# Antibody substitutions against a Trebonia NifU family protein

The target is a NifU family protein from Trebonia, possibly one domain of it: MQDIASMLAADGYNLAVEELGHRVALTVSPGPEACEDCLVPKDVFRGIAAHQLGIEGDLIDITYPADLPGYQGSTH

The starting antibody Fv, with each chain numbered sequentially and its residues prefixed H: (heavy) or L: (light) to distinguish them from the target's: VH: QVQLVQSGAEVKKPGASVKVSCKASGYTSTNLYMHWVRQAPGQGLEWMGEIRIRYGTTNYNEKFNTRVTMTRDTSTSTVYMELSSLRSEDTAVYYCVLQLGAFGDRDLIYWGQGTTVTVSS VL: DIQLTQSPSFLSASVGDRVTITCSASTSVIFLEWYQQKPGKAPKLLIYTASYLASGVPSRFSGSGSGTEFTLTISSLQPEDFATYYCHQSYLSSSTFGQGTKLEIK

This is the structural model for those sequences.
Amino acid sequence: MQDIASMLAADGYNLAVEELGHRVALTVSPGPEACEDCLVPKDVFRGIAAHQLGIEGDLIDITYPADLPGYQGSTH
Amino acid sequence: QVQLVQSGAEVKKPGASVKVSCKASGYTSTNLYMHWVRQAPGQGLEWMGEIRIRYGTTNYNEKFNTRVTMTRDTSTSTVYMELSSLRSEDTAVYYCVLQLGAFGDRDLIYWGQGTTVTVSS
Amino acid sequence: DIQLTQSPSFLSASVGDRVTITCSASTSVIFLEWYQQKPGKAPKLLIYTASYLASGVPSRFSGSGSGTEFTLTISSLQPEDFATYYCHQSYLSSSTFGQGTKLEIK
């Protein structure tokens, strides 16, 4: 997951990884220079994350910036 | 629609330099990478390096590191690739390739039309 | 750096055939693309991230694989599919193409 986090950081996003029992929660949050068009679709990210984590994709919960309450951050 | 328009064909002698331009338009993303890829006649595709357009920072294939320079001019939305100390094996078609983001949607990769560079004595 | 080896380098097939091309990476890769190239043209993206079909690409093209082994499949070969095919990987600060697979009419 470190390589994925580094790529997201280059695009202006923070990746938070949280283990919740047998599930993993991945939260992608935007920083000041986040590239709005730079995120892959969730299904693509889920496939990549499942392979990297060695777990079933349906055990992975993904939160993108648009899912966050009150998201109005700059996307420029 | 994203468009990449490259400068015209060049004929050069061994030892000279060539500077190929790539003008990009129609994009809205702020974190763009321009790659350069070449293809010698009858050969495969060879990645030469990249420039991060926002900051002008570069990453070159080690094979070309001592001879290639990539720059950008933000006022004209143009990226340049300069290859020095040309040899006959540098005869190729040179492509610029625009990529959105480091972890971005790979369906958003765009290729220029190619620039033929011929190196002959 | 990451090496991509395609197999076969050359393939002869007939219209209607099912065609499979493989790409082996020297280490695990995250992004694996497949390109189609016809003479005198820039490469055209077919598949991104191993298995996702690019916009406007016919559904007879599919990709599979992960880690170090990847496959491009054409389910029923059409006359316009005779071309050279390349796999490509990009990773943080490097990019690599396979050596290519030329698909010719039998």

All structures and binding changes here come from a model's predictions for each variant, not from measurements.

## H:Y33H + H:L100F + L:L92Q

H:Y33 grazes A10, H:L100 lies at the edge of D37 and C38, and L:L92 packs against S6 and M7. Does predicted binding survive these substitutions intact?

No, it weakens sharply, and the starting design remains the parent. The model cannot place the variant reliably. Polar glutamine may be a poor partner for M7, but any of the three could be responsible.

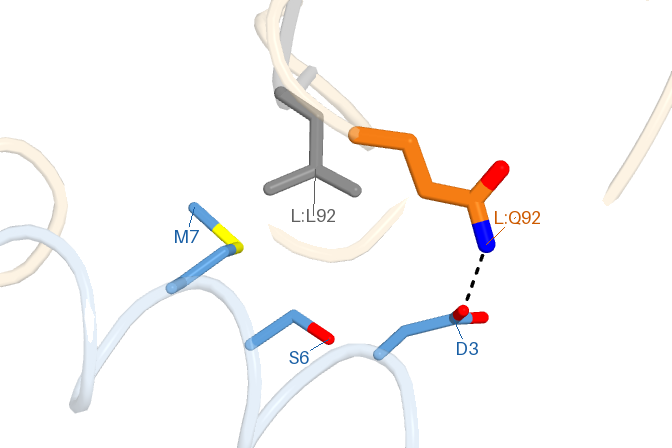
L:L92Q near D3, S6 and M7, with the old side chain gray, the new one orange and target residues blue. The close-ups each come from a single predicted structure, whose polar contacts are dashed; only those that persist from model to model count as bonds in the text.

## H:D105R + L:S28D

H:D105 skirts the target loop from C38 to P41, and L:S28 brushes H51. Does this pair reduce the binder's predicted affinity?

No, it leaves it about as is, and neither substitution is kept. The arginine reaches the target's terminal H76, while L:D28 still only brushes H51. L:F31 gains V40, but L:T49 loses I48 and L:Y52 loses its hydrogen bond to the D43 backbone, so the changes may cancel.

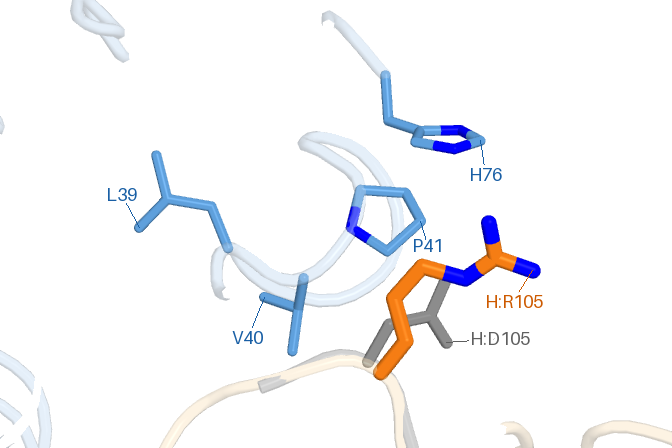
H:D105R with target residues L39, V40, P41 and H76.

## H:F103Y

H:F103, in CDR-H3, nestles among I4, M7, L8, V40, F45 and I48, and its backbone hydrogen-bonds to D11. Would tyrosine hurt the binder's modelled grip?

Yes, it would weaken it greatly, and the parent stands. No dependable pose emerges. Tyrosine adds only a hydroxyl, which suggests that this hydrophobic pocket lacks either room or a bonding partner for it.

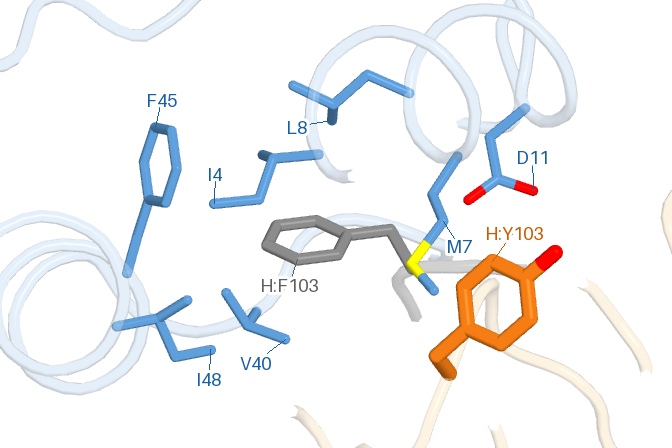
H:F103Y laid onto the parent's pose, among I4, M7, L8, D11, V40, F45 and I48.

## H:F103I + L:Y52R + L:L92T

H:F103 fills the pocket, L:Y52 rests on V44 and bonds to the D43 backbone, and L:L92 covers S6 and M7. Is predicted binding intact after all three are replaced?

No, it weakens, and the variant is set aside. Its placement is uncertain. Isoleucine is hydrophobic but may not fill the space of a flat ring, though the two light-chain substitutions could also account for the loss.

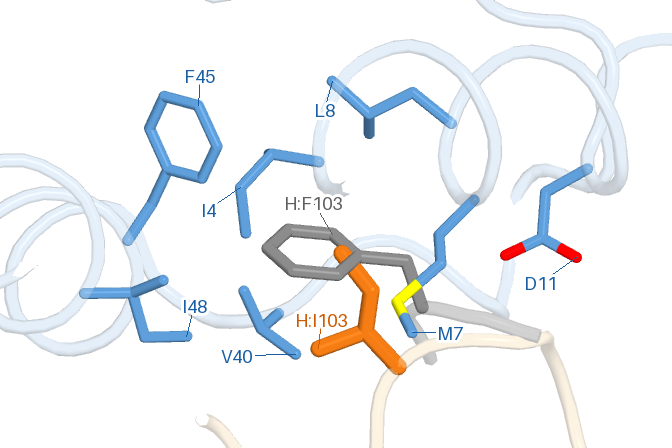
H:F103I with I4, M7, L8, D11, V40, F45 and I48.

## H:S29A + L:S28D

H:S29, in CDR-H1, hydrogen-bonds to D37, while L:S28 sits at the fringe of H51. Do these substitutions lower the computed affinity?

No, they raise it, and this variant becomes the parent. Alanine gives up the hydrogen bond and lightly touches C35, D37 and C38. L:D28 stays marginal, and L:L92 loses S6. These contacts do not explain the gain, and neither substitution is tested alone.

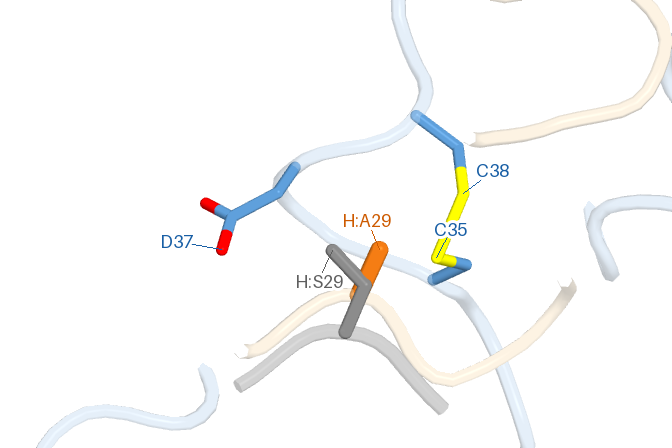
H:S29A beside C35, D37 and C38.

## H:Y33T + H:F103N

H:Y33 has only slight contact with A10, whereas H:F103 is surrounded by hydrophobic target side chains. Would this variant loosen the predicted hold on the target?

Yes, severely, so it is dropped. The model settles on no reliable arrangement. Small, polar asparagine probably suits the pocket poorly, in line with the tyrosine result, although H:Y33T may contribute.

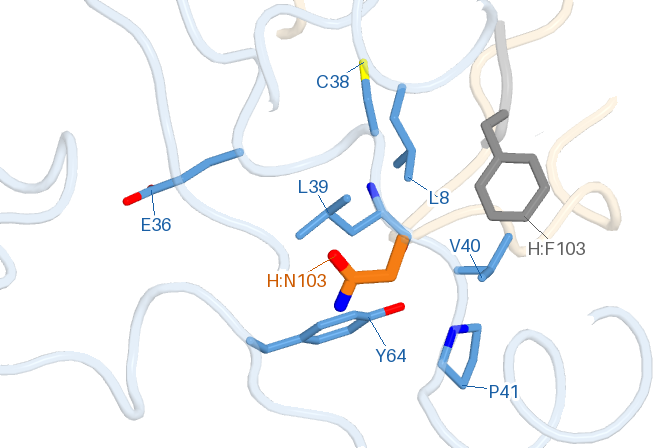
H:F103N laid onto the parent's pose, with L8, E36, C38, L39, V40, P41 and Y64.

## H:G101K + L:L92V

H:G101 lies just within reach of D11 and C38, and L:L92 packs against M7. Does modelled binding come through this pair intact?

No, it falls steeply, and the parent is unchanged. There is no trustworthy pose to inspect. Lysine might pair with D11 in principle, but replacing glycine could crowd or reshape the loop carrying H:F103. The shorter valine could also matter.

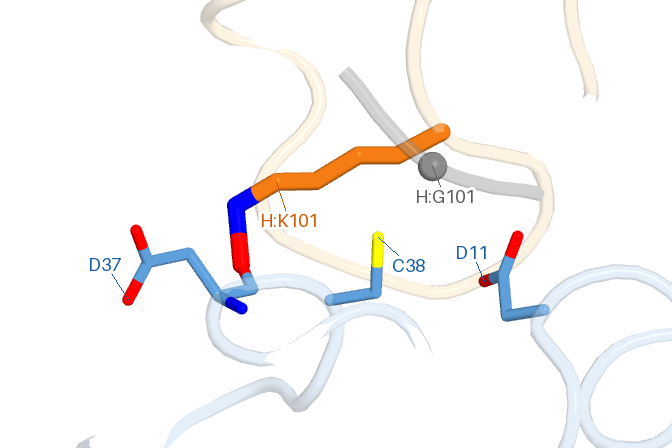
H:G101K near D11, D37 and C38.

## L:F31W

L:F31, in CDR-L1, packs against M7 and I48, which also line the pocket around H:F103. Does tryptophan reduce the predicted affinity?

Yes, it reduces it, and phenylalanine stays. Tryptophan keeps both contacts, but H:F103 loses F45 and its backbone bond to D11, and H:G104 loses its backbone bond to C38. The larger ring seems to nudge CDR-H3 out of position.

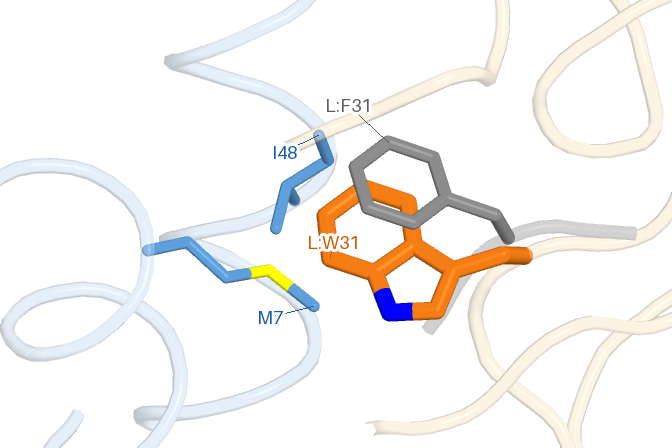
L:F31W against M7 and I48.

## H:G101I + H:D105I

H:G101 borders D11 and C38, and H:D105 lightly touches C38, V40 and P41. Would two isoleucines hurt the computed grip?

Yes, they would weaken it greatly, and neither is retained. The binder's position becomes uncertain. Since H:D105 accepts arginine in an earlier pair, suspicion falls more on the loss of glycine, though this is not isolated.

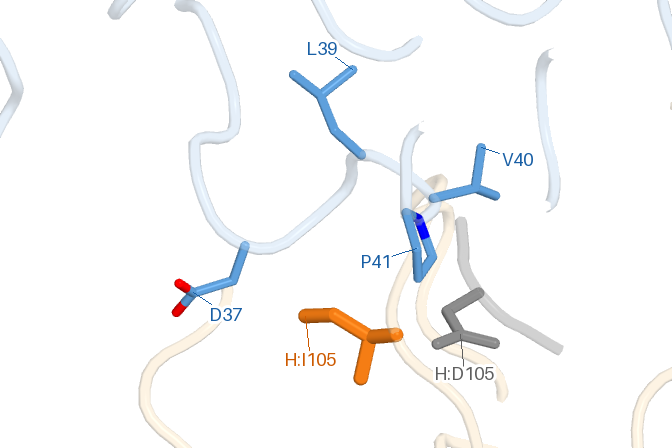
H:D105I laid onto the parent's pose, with D37, L39, V40 and P41.

## H:L100P

H:L100, in CDR-H3, has no consistent target contact in the current parent. Does predicted binding survive proline intact?

Yes, and it improves, making this the new parent. Proline itself only grazes C38, but H:T30 gains hydrogen bonds to the E36 backbone, and H:F103 gains a backbone bond with V40. Proline restricts backbone motion, so it may hold CDR-H3 in a shape that fits the target.

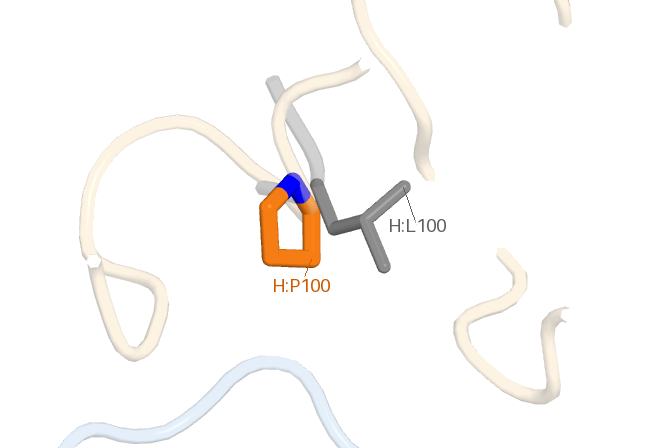
H:L100P, with no target residue close enough to be drawn.

## L:L32F

L:L32 follows L:F31 in CDR-L1 and makes no lasting contact with the target. Does phenylalanine here cut the expected affinity?

No, it leaves it about the same, and the parent is kept. The ring also stays off the target. L:D28 gains a hydrogen bond to H51 while L:Y91 loses its packing on M7, possibly an even trade.

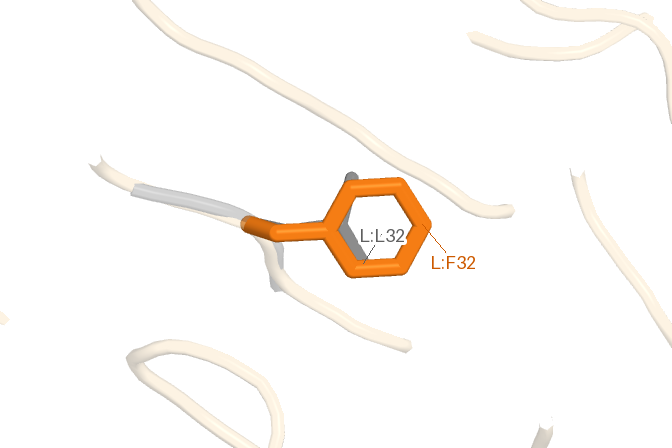
L:L32F, with no target residue near enough to appear.

## H:T30S

H:T30, in CDR-H1, hydrogen-bonds to the backbone of E36. Would serine weaken the binder's modelled grip?

No, it should hold steady, and the parent stays. Serine only skims C35. The E36 bonds disappear, as do those from H:T28 to D37 and H:G104 to C38. Individual bonds to this target loop therefore appear to count for little.

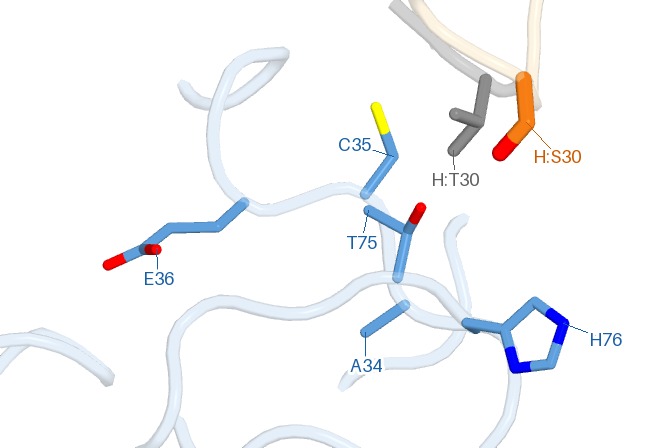
H:T30S with A34, C35, E36, T75 and H76.

## H:N31R + H:G101S + L:Y91F

H:N31 bonds to D11 and the A10 backbone and packs against C35. H:G101 edges D11 and C38, while L:Y91 bonds to D3 and packs on D3 and M7. Does predicted binding withstand these substitutions?

No, it drops sharply, and all three are discarded. Arginine keeps only C35, serine presses on C38, and phenylalanine retains the packing without the D3 bond. H:T28 and H:T30 also lose their bonds to D37 and E36. The cause is not isolated, but every variant replacing H:G101 fares much worse, hinting that even a small side chain is unwelcome there.

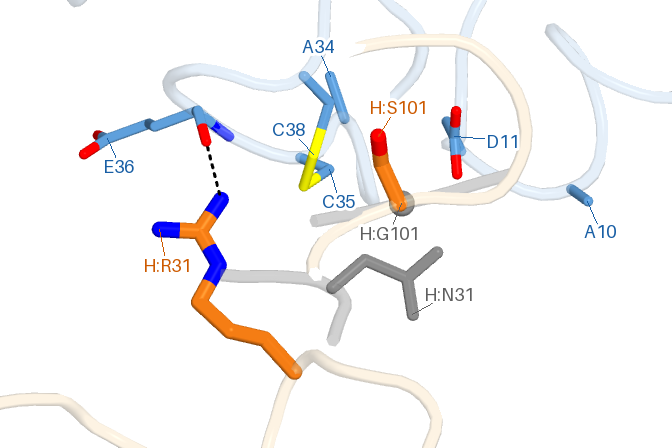
H:N31R and H:G101S with A10, D11, A34, C35, E36 and C38.

## H:N31S

H:N31 links A10 and D11 on the target's first helix with C35 in its loop. Does serine alone reduce the predicted affinity?

No, it leaves it roughly as is, and asparagine remains in the parent. Serine keeps the C35 packing but neither hydrogen bond, and H:T30 lets go of E36. Losing these bonds is thus unlikely, by itself, to explain the previous trial's drop.

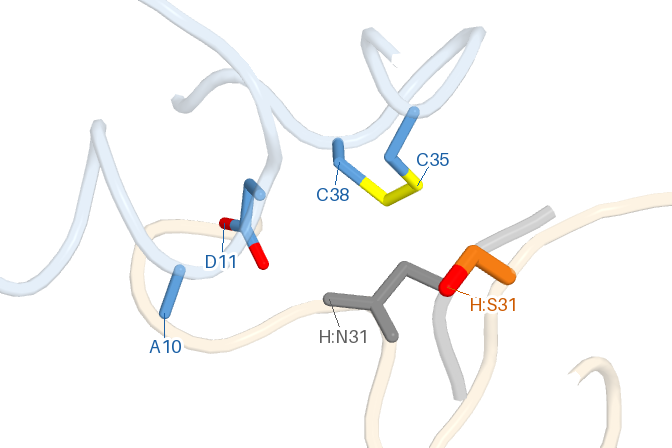
H:N31S with A10, D11, C35 and C38.

## H:L108K + L:L32F + L:Y91K

Neither H:L108 nor L:L32 touches the target consistently. L:Y91, in CDR-L3, hydrogen-bonds to D3 and packs against D3 and M7. Would this variant hurt the predicted grip?

No, it would improve it, and all three are carried forward. L:K91 forms a salt bridge with D3 and keeps the packing, while H:K108 and L:F32 remain off the target. L:I30 shifts from I48 to D3, I4 and Q52, L:L92 loses M7, and H:F103 loses its backbone bond with V40. Lysine plausibly helps by pairing its charge with D3 while its carbon chain covers M7. L:L32F is neutral alone, but the shares of the substitutions in this combination are unresolved.

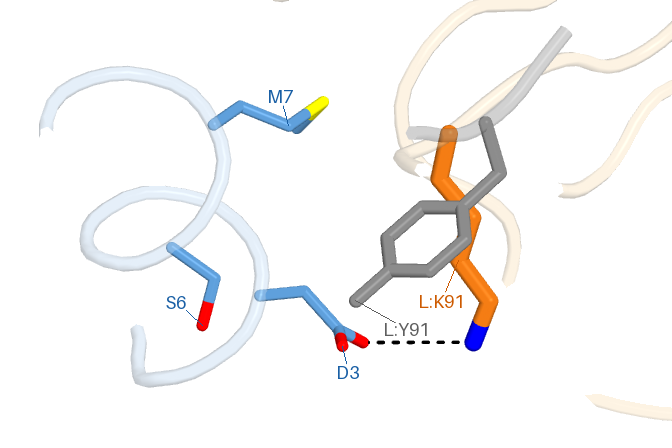
L:Y91K with D3, S6 and M7.

## What does this target want from a binder?

The best design carries H:S29A + H:L100P + H:L108K + L:S28D + L:L32F + L:Y91K. Its predicted binding is far better than the start's, with moderate confidence in the modelled interface.

Its sequence is: VH: QVQLVQSGAEVKKPGASVKVSCKASGYTATNLYMHWVRQAPGQGLEWMGEIRIRYGTTNYNEKFNTRVTMTRDTSTSTVYMELSSLRSEDTAVYYCVLQPGAFGDRDKIYWGQGTTVTVSS VL: DIQLTQSPSFLSASVGDRVTITCSASTDVIFFEWYQQKPGKAPKLLIYTASYLASGVPSRFSGSGSGTEFTLTISSLQPEDFATYYCHQSKLSSSTFGQGTKLEIK

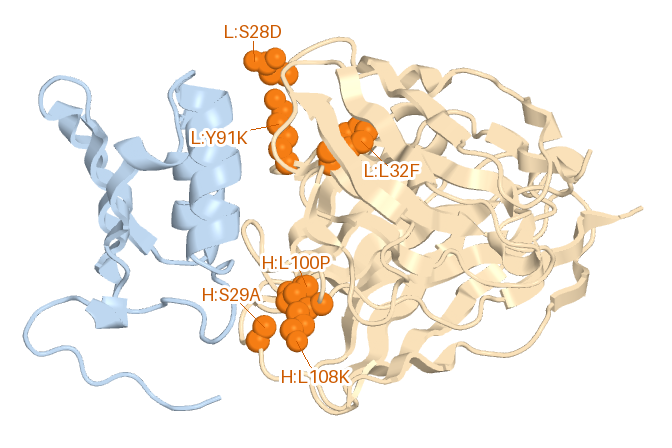
The final complex, with the target pale blue, the binder pale orange and side chains that differ from the start as orange spheres.

The predictions favor a closely fitted hydrophobic center: phenylalanine at H:103 among I4, M7, L8, V40, F45 and I48, with L:F31 alongside. Around that anchor they favor proline at H:100 and, less conclusively, glycine at H:101, probably for the loop shape they allow.

At the acidic rim, the favored design places lysine at L:91 against D3. It also retains H:R54 and H:Y55 against E33, though these go untested. Several hydrogen bonds from H:29, H:30 and H:31 appear dispensable, and small side chains are tolerated there.

The predictions argue against adding a hydroxyl at H:103 or enlarging the ring at L:31. Other replacements of H:F103, and those of H:G101, H:Y33 and L:L92, also fare poorly, but only in combinations, so those warnings are less certain.